A lone tryptophan sat in a loop at the end of a short helical stretch, the landmark of an otherwise arginine-rich site on the target, a thioredoxin domain-containing protein from the grass family (Poaceae). The binder was an antibody Fv. Nothing was assayed: the structures and every effect on binding were a model's predictions.

Target sequence: MSLTTNVDVFKPPRRGYYWSYYIITSSQELESALAQTYPVVLMFWASWNEPCRVMMRPFRAMAVAKRWAAIFCQVDVDKFKDIVERYRVEALPTFLLLKQGVEKGRVVGAKVADLRTIIMANI

Starting Fv: VH: QVQLVQSGAEVKKPGASVKVSCKASGYTFTDYYINWMRQAPGQGLEWMGWIDAEDGETTYADKFQGRVTFTLDTSISTAYMELSRLRSDDTAVYYCARPEDGGPPDGQGLEIWGQGTLVTVSS VL: DVVMTQSPLSLPVTLGQPASISCRSSQSLEDDRGVVYLHWYLQKPGQSPQLLIYLEILRASGVPDRFSGSGSGTDFTLKISRVEAEDVGVYYCMQSRQTPSTFGQGTKLEIK

In silico complex, binder last:
């Protein structure tokens, strides 16, 4: 099911502009991102987790590399426990690639190569 | 299969012009910029500029401003580079290349390269 | 313009041994997000350049994992963990932080 309501919060950048990564601040922001027709890459993370810190630089580089084609988001697991439950996130970091709300890939752990693989296959 | 295929080698006299073609296949031509580089014999690579394949907007390196013109024929997915008032030091292999991601090329690596076109300028 | 300086200019290596190539920029290539606009290319003899590493750390499609990139500030390194015969050619770093994009002068890797 494609959800198109409340999409204005996370509009894809127009040609001549670039996508950036976003730190999700509310559940409504996440729902707006997931309603997009563009792919969404979610990083479930926590500030106290060292593997998450190691992955931040690769994640941001991938966001720049795909800034025209996808939305990259960070989800703080300590703030969004309902979202963590919904997607069954059981370890950190966890990366999800979603298209129109449908999970197309998942990477558990600080695995740069695996993350690149799902991004290249789906975006 | 994503490819950039360039026109064949050219021999020109000083003062002449040369027009090199770069035909794209295997992707949506208008989604990506086309970059142009050259490499003089035994020398390194030199960036000449880029063209936005969607609307034809160009950026030229200052060194080539006034002598180089980039154009497109989107109906055949082809970019062109024309260099005028040729001098012997314009002898080089000329390359077209496409960035890794669509949209603005700043900050991107050049993923797909044409095979190169040797332009020899001699009297 | 940002000046890119490579070292060494010539790098003879024994097959199966590691290799390391350095690149230095005259200005920082890092943006406010910590993303570094440095790319590495290999030009094999008689071929056009091929992208190896982009944005300092990301391997291009089809590039084996024996290639890796790293850096600090204005100093960047390309490492090859075990050199193979197909790795022969000239390696270039390139910055895309500022227009015009600029290349290093190249490092020729040879099997000795």
């Amino acid at each position: 099911m494609s959800l198109t309501t409340n999409v204005d919060v996370f509009k894809p950048p127009r040609r001549g502009y670039y996508w950036s990564y976003y730190i999700i601040t509310s559940s409504q922001e996440l729902e707006s991102a997931l309603a997009q027709t563009y792919p969404v890459v979610l990083m479930f993370w926590a500030s106290w987790n060292e593997p998450c810190r190691v992955m931040m630089r690769p994640f941001r580089a991938m966001a720049v590399a795909k800034r025209w084609a996808a939305i990259f988001c960070q989800v703080d697991v300590d703030k969004f426990k309902d979202i963590v439950e919904r997607y069954r996130v059981e370890a950190l970091p966890t990366f999800l690639l979603l298209k129109q709300g449908v999970e197309k890939g998942r990477v558990v752990g600080a695995k740069v190569a695996d993350l690149r693989t799902i991004i290249m296959a789906n975006i | 299969q994503v490819q950039l295929v360039q026109s064949g080698a050219e021999v020109k006299k000083p003062g002449a012009s040369v027009k090199v073609s770069c035909k794209a296949s295997g992707y949506t031509f208008t989604d990506y910029y086309i970059n142009w580089m050259r490499q003089a014999p035994g020398q390194g690579l030199e960036w000449m500029g880029w063209i936005d394949a969607e609307d034809g907007e160009t950026t030229y390196a200052d060194k080539f401003q006034g002598r180089v013109t980039f154009t497109l024929d989107t109906s055949i997915s082809t970019a062109y580079m024309e260099l005028s008032r040729l001098r012997s030091d314009d002898t080089a292999v000329y390359y077209c290349a496409r960035p890794e991601d669509g949209g603005p090329p700043d900050g991107q690596g050049l993923e797909i390269w044409g095979q190169g076109t040797l332009v020899t300028v001699s009297s | 313009d940002v000046v890119m300086t490579q070292s060494p200019l010539s790098l003879p290596v024994t097959l199966g041994q590691p290799a390391s190539i350095s690149c230095r920029s005259s200005q920082s290539l890092e943006d406010d997000r910590g993303v570094v606009y440095l790319h590495w290319y290999l030009q094999k003899p008689g071929q056009s350049p091929q992208l190896l590493i982009y944005l300092e750390i990301l391997r291009a499609s089809g590039v084996p994992d024996r290639f890796s990139g790293s850096g600090s500030g204005t100093d960047f390194t390309l490492k090859i963990s075990r050199v193979e015969a197909e790795d022969v050619g000239v390696y270039y770093c390139m910055q895309s932080r500022q227009t015009p994009s600029t290349f290093g002068q190249g490092t020729k890797l040879e099997i000795k």

Numbering runs sequentially along each chain and follows no antibody scheme. Binder residues carry HC or LC, for heavy or light chain, and unprefixed residues belong to the target.

At the start, CDR-L1 and CDR-L2 lay along the helix from Arg57 to Ala65. CDR-H3 met the end of that helix and the loop bearing Arg67 and Trp68, while CDR-H2 reached Arg15.

## Candidate 1: HC Thr30Glu, LC Arg33Leu and LC Val35Tyr

HC Thr30 had no steady contact with the target. In CDR-L1, LC Arg33 leaned on Tyr21 and made a backbone hydrogen bond to Arg60, while LC Val35 rested against Arg60, Ala61 and Val64.

With all three edits, the Fv was predicted to be a far poorer binder, so the starting design remained the parent sequence, the one on which further edits were made. The candidate could not be placed reliably on the target. A tyrosine may have been too large for the valine's space, but no single edit could be blamed.

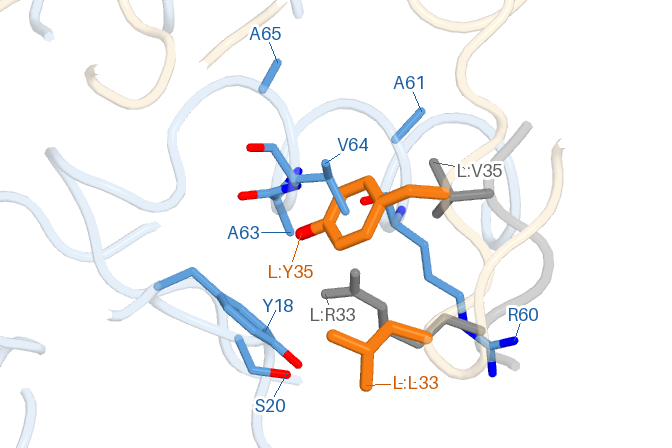
LC Val35Tyr and LC Arg33Leu laid onto the earlier pose near Arg60, Ala61 and Val64, with old side chains gray, new ones orange and target residues blue. Dashes in these pictures mark polar contacts in a single prediction; the discussion ignores those that don't recur across predictions.

## Candidate 2: HC Glu100Tyr

HC Glu100, in CDR-H3, only grazed Ala65 and Lys66. With tyrosine there, predicted binding appeared diminished, and the edit was dropped. The ring merely brushed Ala65, so the exchange probably gave up a useful negative charge near Lys66 for little packing in return.

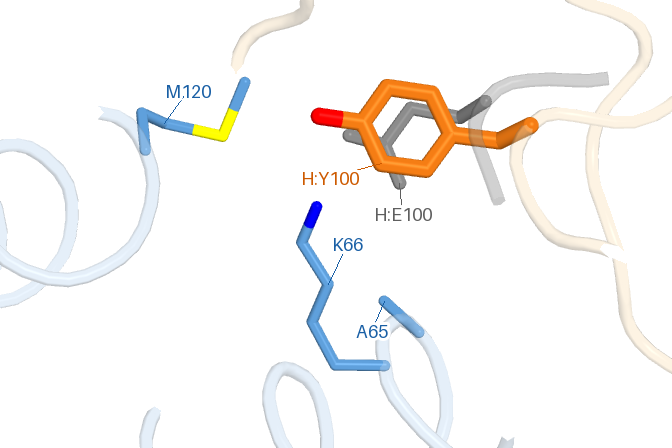
HC Glu100Tyr beside Ala65, Lys66 and Met120.

## Candidate 3: LC Arg33Ile

LC Arg33, the residue against Tyr21 and Arg60, was now changed alone. Introducing isoleucine greatly increased predicted affinity, and this became the parent sequence.

The pose shifted. LC Ile33 kept the Tyr21 contact and the backbone hydrogen bond, and also settled against Arg60. A compact hydrophobic group plausibly suited the aromatic ring and the aliphatic stem of Arg60 better than another positive charge had.

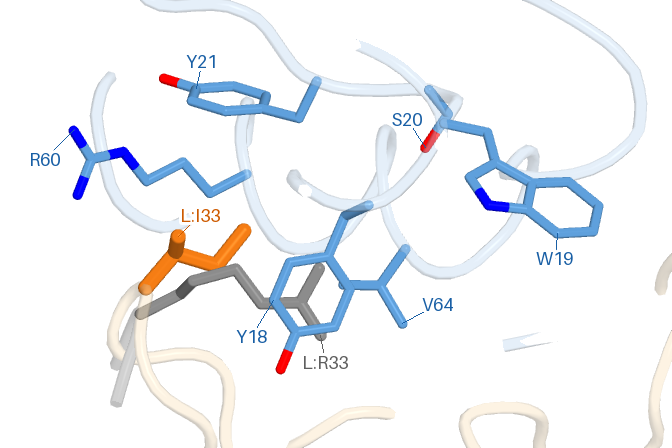
LC Arg33Ile among Tyr21, Arg60 and Val64.

## Candidate 4: LC Leu58Tyr

LC Leu58, in CDR-L2, lay against Ala61 and Met62. The tyrosine version was flagged as probably much looser than the parent sequence and was discarded. No dependable pose emerged, so I could only suspect that a long, rigid ring did not fit so close to the helix.

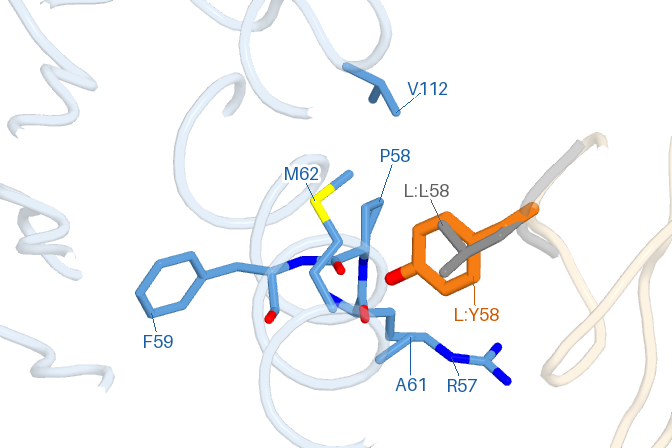
LC Leu58Tyr laid onto the earlier pose near Pro58, Ala61 and Met62.

## Candidate 5: LC Asp32Tyr

LC Asp32, in CDR-L1, rested on Tyr18. Computed binding after the edit was about the same, and the aspartate stayed. The tyrosine lay against Trp19 and hydrogen-bonded to it, apparently exchanging one contact for another of similar worth.

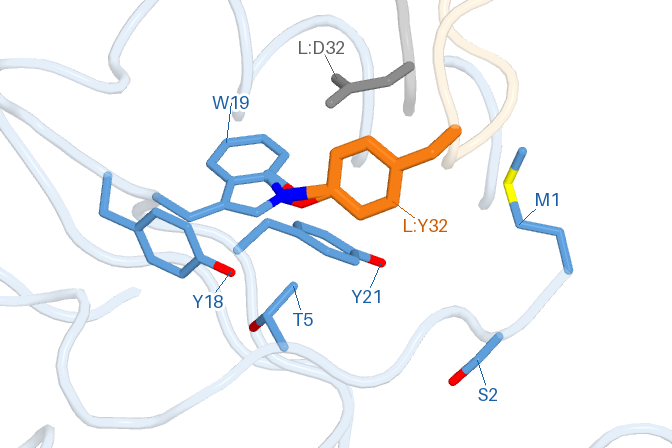
LC Asp32Tyr with Tyr18, Trp19 and Tyr21.

## Candidate 6: LC Glu30Asp, LC Val36Ser and LC Ile57Leu

In CDR-L1, LC Glu30 made no lasting contact and LC Val36 skimmed Arg57. In CDR-L2, LC Ile57 sat against Arg57 and Pro58. Together the edits gave a binder predicted to be better than the parent sequence, and all three were carried forward.

LC Leu57 kept both partners and added Ala61, while framework LC Gly71 gained a backbone hydrogen bond to Arg57. LC Asp30 and LC Ser36 engaged no more than their predecessors had. Leucine's different branching may have fitted the helix better, although its contribution was never isolated.

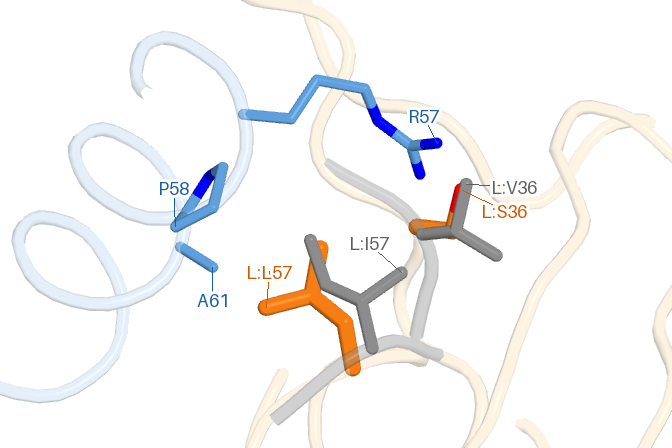
LC Ile57Leu and LC Val36Ser around Arg57, Pro58 and Ala61.

## Candidate 7: LC Asp31Tyr

LC Asp31 made only glancing contact with Val64. In the presence of tyrosine, modelled binding appeared reduced, so the parent sequence stood. The ring hardly reached Val64 either, though LC Ile33 now pressed against that residue. The contacts did not explain the loss; removing an acid near so basic a site may have mattered.

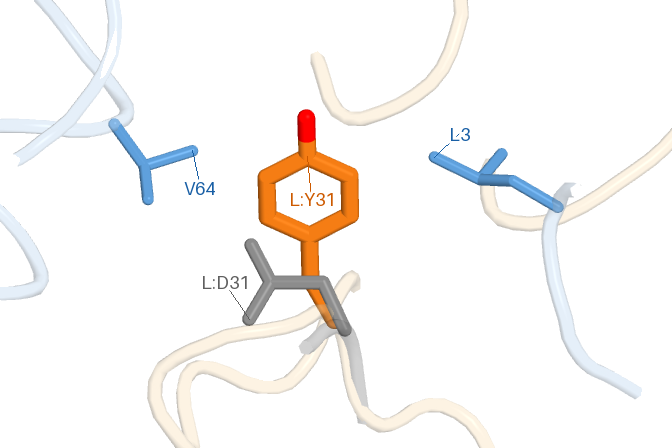
LC Asp31Tyr near Leu3 and Val64, with the old binder laid onto the new pose.

## Candidate 8: HC Tyr33Phe, LC Leu55Phe and LC Leu57Phe

HC Tyr33, in CDR-H1, brushed Arg14 and Arg15. LC Leu55 covered Ala61, Val64 and Ala65, and LC Leu57 covered Arg57, Pro58 and Ala61. Introducing the three phenylalanines decreased predicted affinity, and none was kept.

The pose moved, and several contacts formed, including HC Phe33 against Arg15 and HC Pro105 against Trp68. However, LC Phe55 lost Ala61, LC Phe57 lost Arg57, and the hydrogen bonds from LC Tyr54 and LC Arg59 to Arg116 disappeared. The larger rings may have unseated CDR-L2, but the three edits could not be separated.

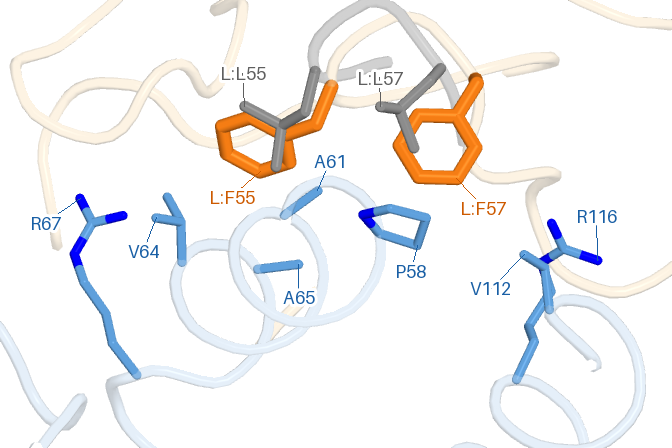
LC Leu57Phe and LC Leu55Phe with Pro58, Ala61, Val64 and Ala65.

## Candidate 9: LC Ile33Trp

LC Ile33 nestled against Tyr21 and Arg60. Tryptophan there was predicted to give a looser complex and was set aside. The indole kept Tyr21 and the backbone bond and reached Met1 and Val64, but no longer lay against Arg60. Losses elsewhere included the LC Tyr54 bond to Arg116 and the LC Leu57 contact with Ala61, suggesting that the extra bulk disturbed the wider fit.

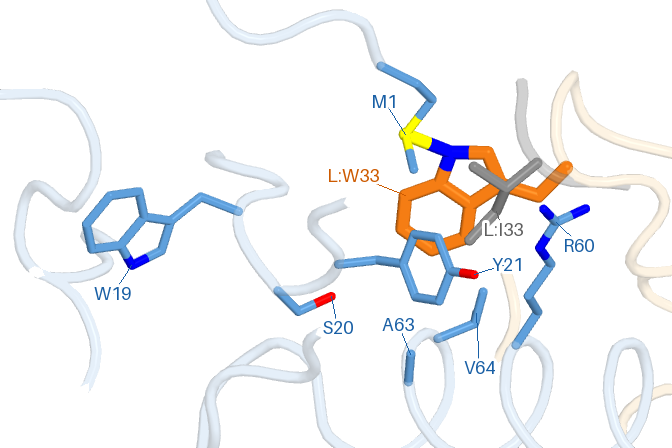
LC Ile33Trp among Met1, Tyr21, Arg60 and Val64.

## Candidate 10: HC Gly102Lys

HC Gly102, in CDR-H3, scarcely reached Trp68. Predicted binding after the edit was stronger, and this candidate became the parent sequence.

The lysine lay against Trp68 and HC Pro104 picked up Gly16, although HC Asp52 lost a salt bridge to Arg14. On such a positive surface, the benefit more likely came from lysine's methylene groups covering the indole than from its charge.

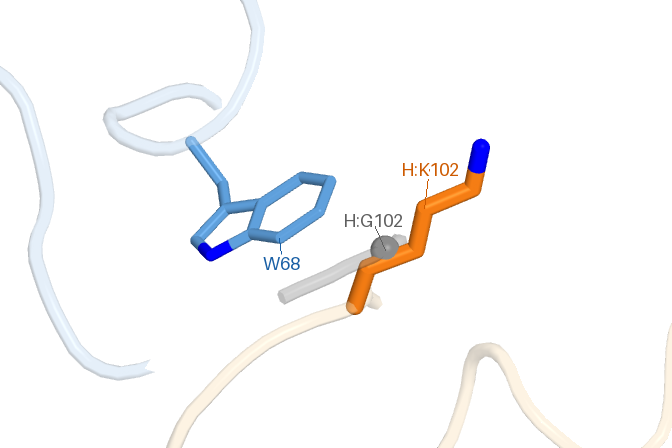
HC Gly102Lys beside Trp68.

## Candidate 11: LC Ile33Lys

This edit replaced the isoleucine lying against Tyr21 and Arg60. With lysine, the Fv was expected to be a far poorer binder, and isoleucine was retained.

Like the original arginine, LC Lys33 held Tyr21 and the backbone bond without packing against Arg60. Hydrogen bonds from LC Tyr37 to Arg67 and from LC Tyr54 to Arg116 were also lost. Both cationic residues had fared much worse than isoleucine, which pointed to repulsion from Arg60.

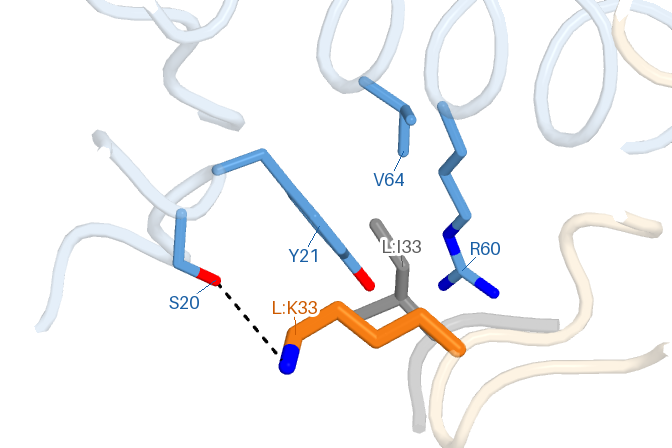
LC Ile33Lys with Tyr21, Arg60 and Val64.

## Candidate 12: LC Gly34Glu

LC Gly34 made a backbone hydrogen bond to Arg57. With glutamate present, computed binding appeared essentially unaffected, and the glycine stayed. A salt bridge to Arg60 replaced the bond to Arg57, and the two perhaps roughly cancelled.

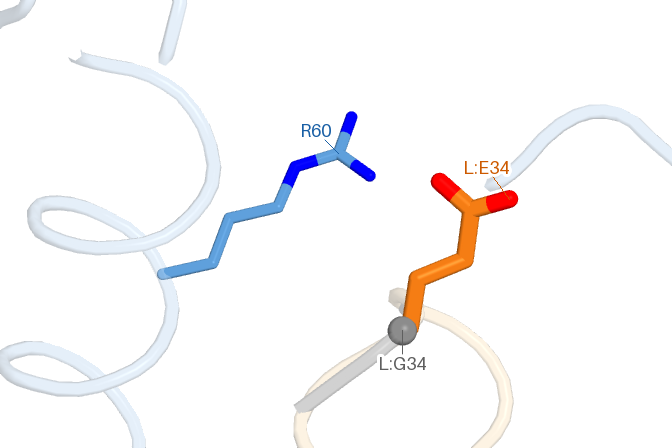
LC Gly34Glu next to Arg60.

## Candidate 13: HC Glu54Arg

HC Glu54, in CDR-H2, lay along Arg15 and formed a salt bridge with it. Reversing the charge left predicted affinity about unchanged, and the edit was not adopted. The arginine still rested against Arg15 despite their like charges, so the original bridge probably contributed little, as is common when water competes for an ion pair.

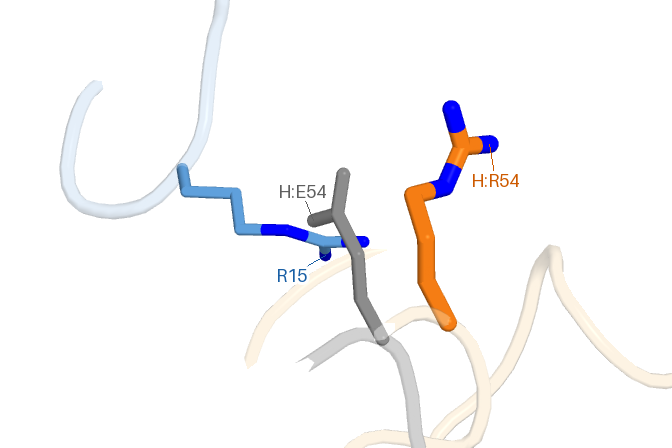
HC Glu54Arg next to Arg15.

## Candidate 14: LC Val35Pro

LC Val35 spanned Arg60, Ala61 and Val64. Proline was flagged as probably far looser than the parent sequence and was rejected.

It retained only Ala61 and Val64. LC Ile33 also lost its packing with Arg60, and Arg67 lost both its salt bridge to HC Asp106 and its hydrogen bond to LC Tyr37. Proline restricts the backbone and lacks an amide hydrogen, so it may have reshaped CDR-L1, with effects reaching the heavy chain.

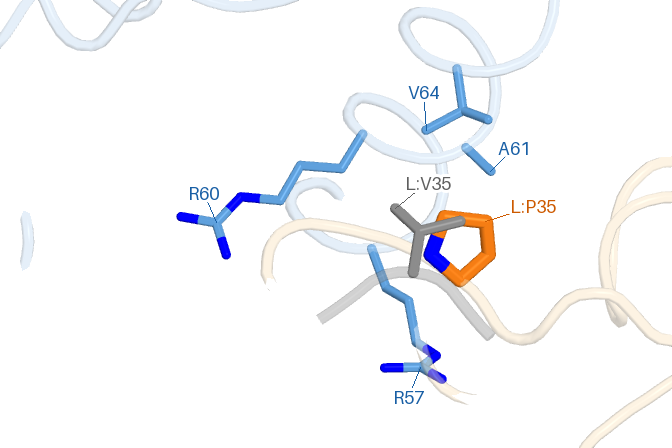
LC Val35Pro with Arg57, Arg60, Ala61 and Val64.

## Candidate 15: HC Glu54Asp

Here the glutamate paired with Arg15 was shortened by one carbon. Modelled binding afterwards was much the same, and the parent sequence was kept. Aspartate preserved both packing and salt bridge, while HC Lys102 slipped off Trp68 at no evident net cost. That argued against attributing the lysine's whole benefit to that one contact.

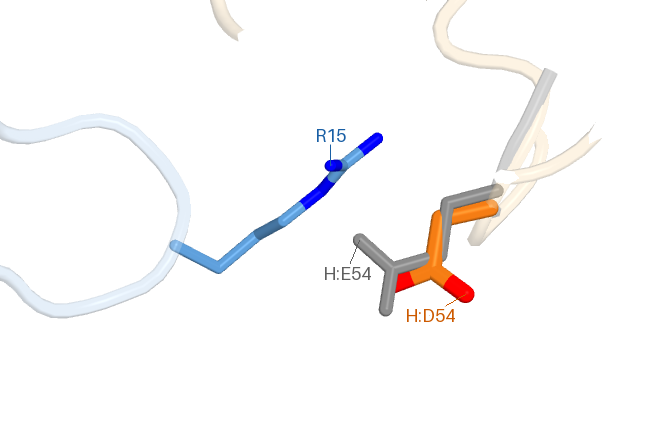
HC Glu54Asp beside Arg15.

## Candidate 16: HC Gly103Pro

HC Gly103, in CDR-H3, lightly touched Arg15 and Trp68. Proline made for a poorer predicted binder and was not carried forward. It settled against Arg15, while neighbouring HC Pro104 exchanged Gly16 for Arg67. The loop may have needed glycine's backbone freedom more than the added contact.

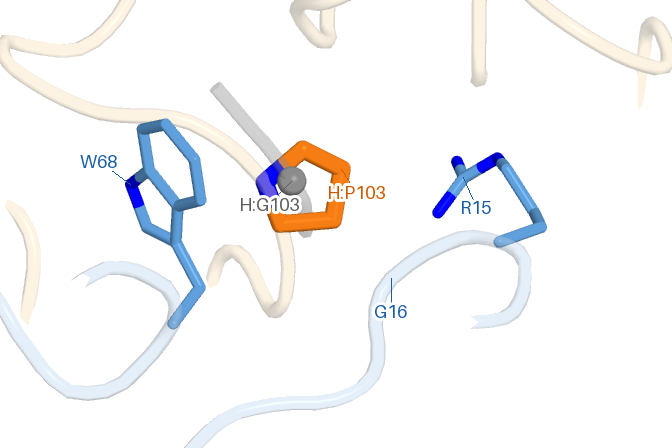
HC Gly103Pro among Arg15, Gly16 and Trp68.

## Candidate 17: LC Leu58His

LC Leu58 by now contacted Arg116 as well as Ala61 and Met62. In the presence of histidine, predicted binding appeared diminished, and leucine remained.

The imidazole lay against Pro58, Ala61 and Met62 and hydrogen-bonded to Arg116 and the Pro58 backbone. Meanwhile, the positive charge of LC Arg59 came close to Arg116, HC Glu54 left Arg15, and HC Pro104 left Gly16. Taken with the tyrosine result, this suggested a preference for an aliphatic side chain that extra hydrogen bonds did not outweigh.

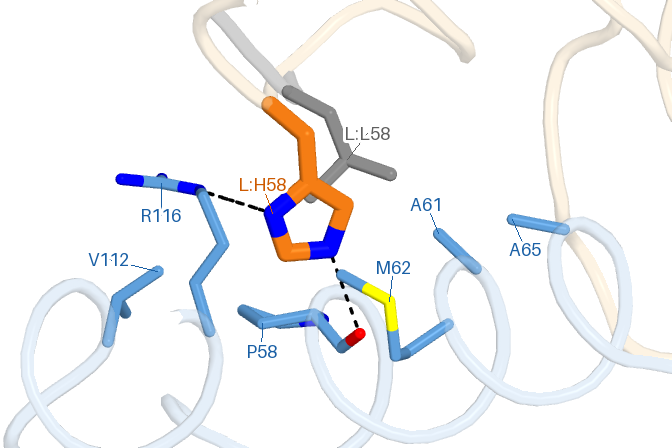
LC Leu58His with Pro58, Ala61, Met62 and Arg116.

## The resulting design

Candidate 10 was the best overall, carrying LC Glu30Asp, LC Arg33Ile, LC Val36Ser, LC Ile57Leu and HC Gly102Lys. It was predicted to bind far better than the start, and its interface was modelled with confidence.

Final Fv: VH: QVQLVQSGAEVKKPGASVKVSCKASGYTFTDYYINWMRQAPGQGLEWMGWIDAEDGETTYADKFQGRVTFTLDTSISTAYMELSRLRSDDTAVYYCARPEDKGPPDGQGLEIWGQGTLVTVSS VL: DVVMTQSPLSLPVTLGQPASISCRSSQSLDDDIGVSYLHWYLQKPGQSPQLLIYLELLRASGVPDRFSGSGSGTDFTLKISRVEAEDVGVYYCMQSRQTPSTFGQGTKLEIK

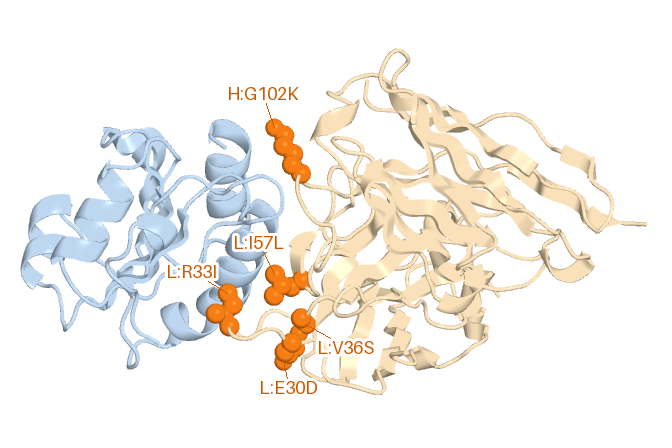
The whole final complex, with the target pale blue, the binder pale orange and side chains that differ from the start as orange spheres.

## What the target wanted

The predictions favored medium-sized aliphatic side chains along the helix: isoleucine at LC 33 against Tyr21 and Arg60, valine at LC 35, and leucines at LC 55, 57 and 58 around Ala61. The evidence was firmest at LC 33 and LC 58, since LC 55 and LC 57 changed only in combinations. In CDR-H3, they favored lysine's long side chain at HC 102 beside Trp68, followed by a flexible glycine at HC 103.

Around this core, polar partners met the target's arginines: HC Asp52 at Arg15, LC Glu56 at Arg57, HC Asp106 and LC Tyr37 at Arg67, and LC Tyr54 and the LC Arg59 backbone at Arg116. HC 54, LC 32 and LC 34 tolerated the replacements tried without gaining from them.

The predictions disfavored positive charge or great bulk at LC 33, polar rings at LC 58, proline at LC 35 or HC 103, and tyrosine in place of the acids at LC 31 and HC 100. Above all, they favored a snug nonpolar fit on the helix that left the surrounding bonds to the arginines largely intact.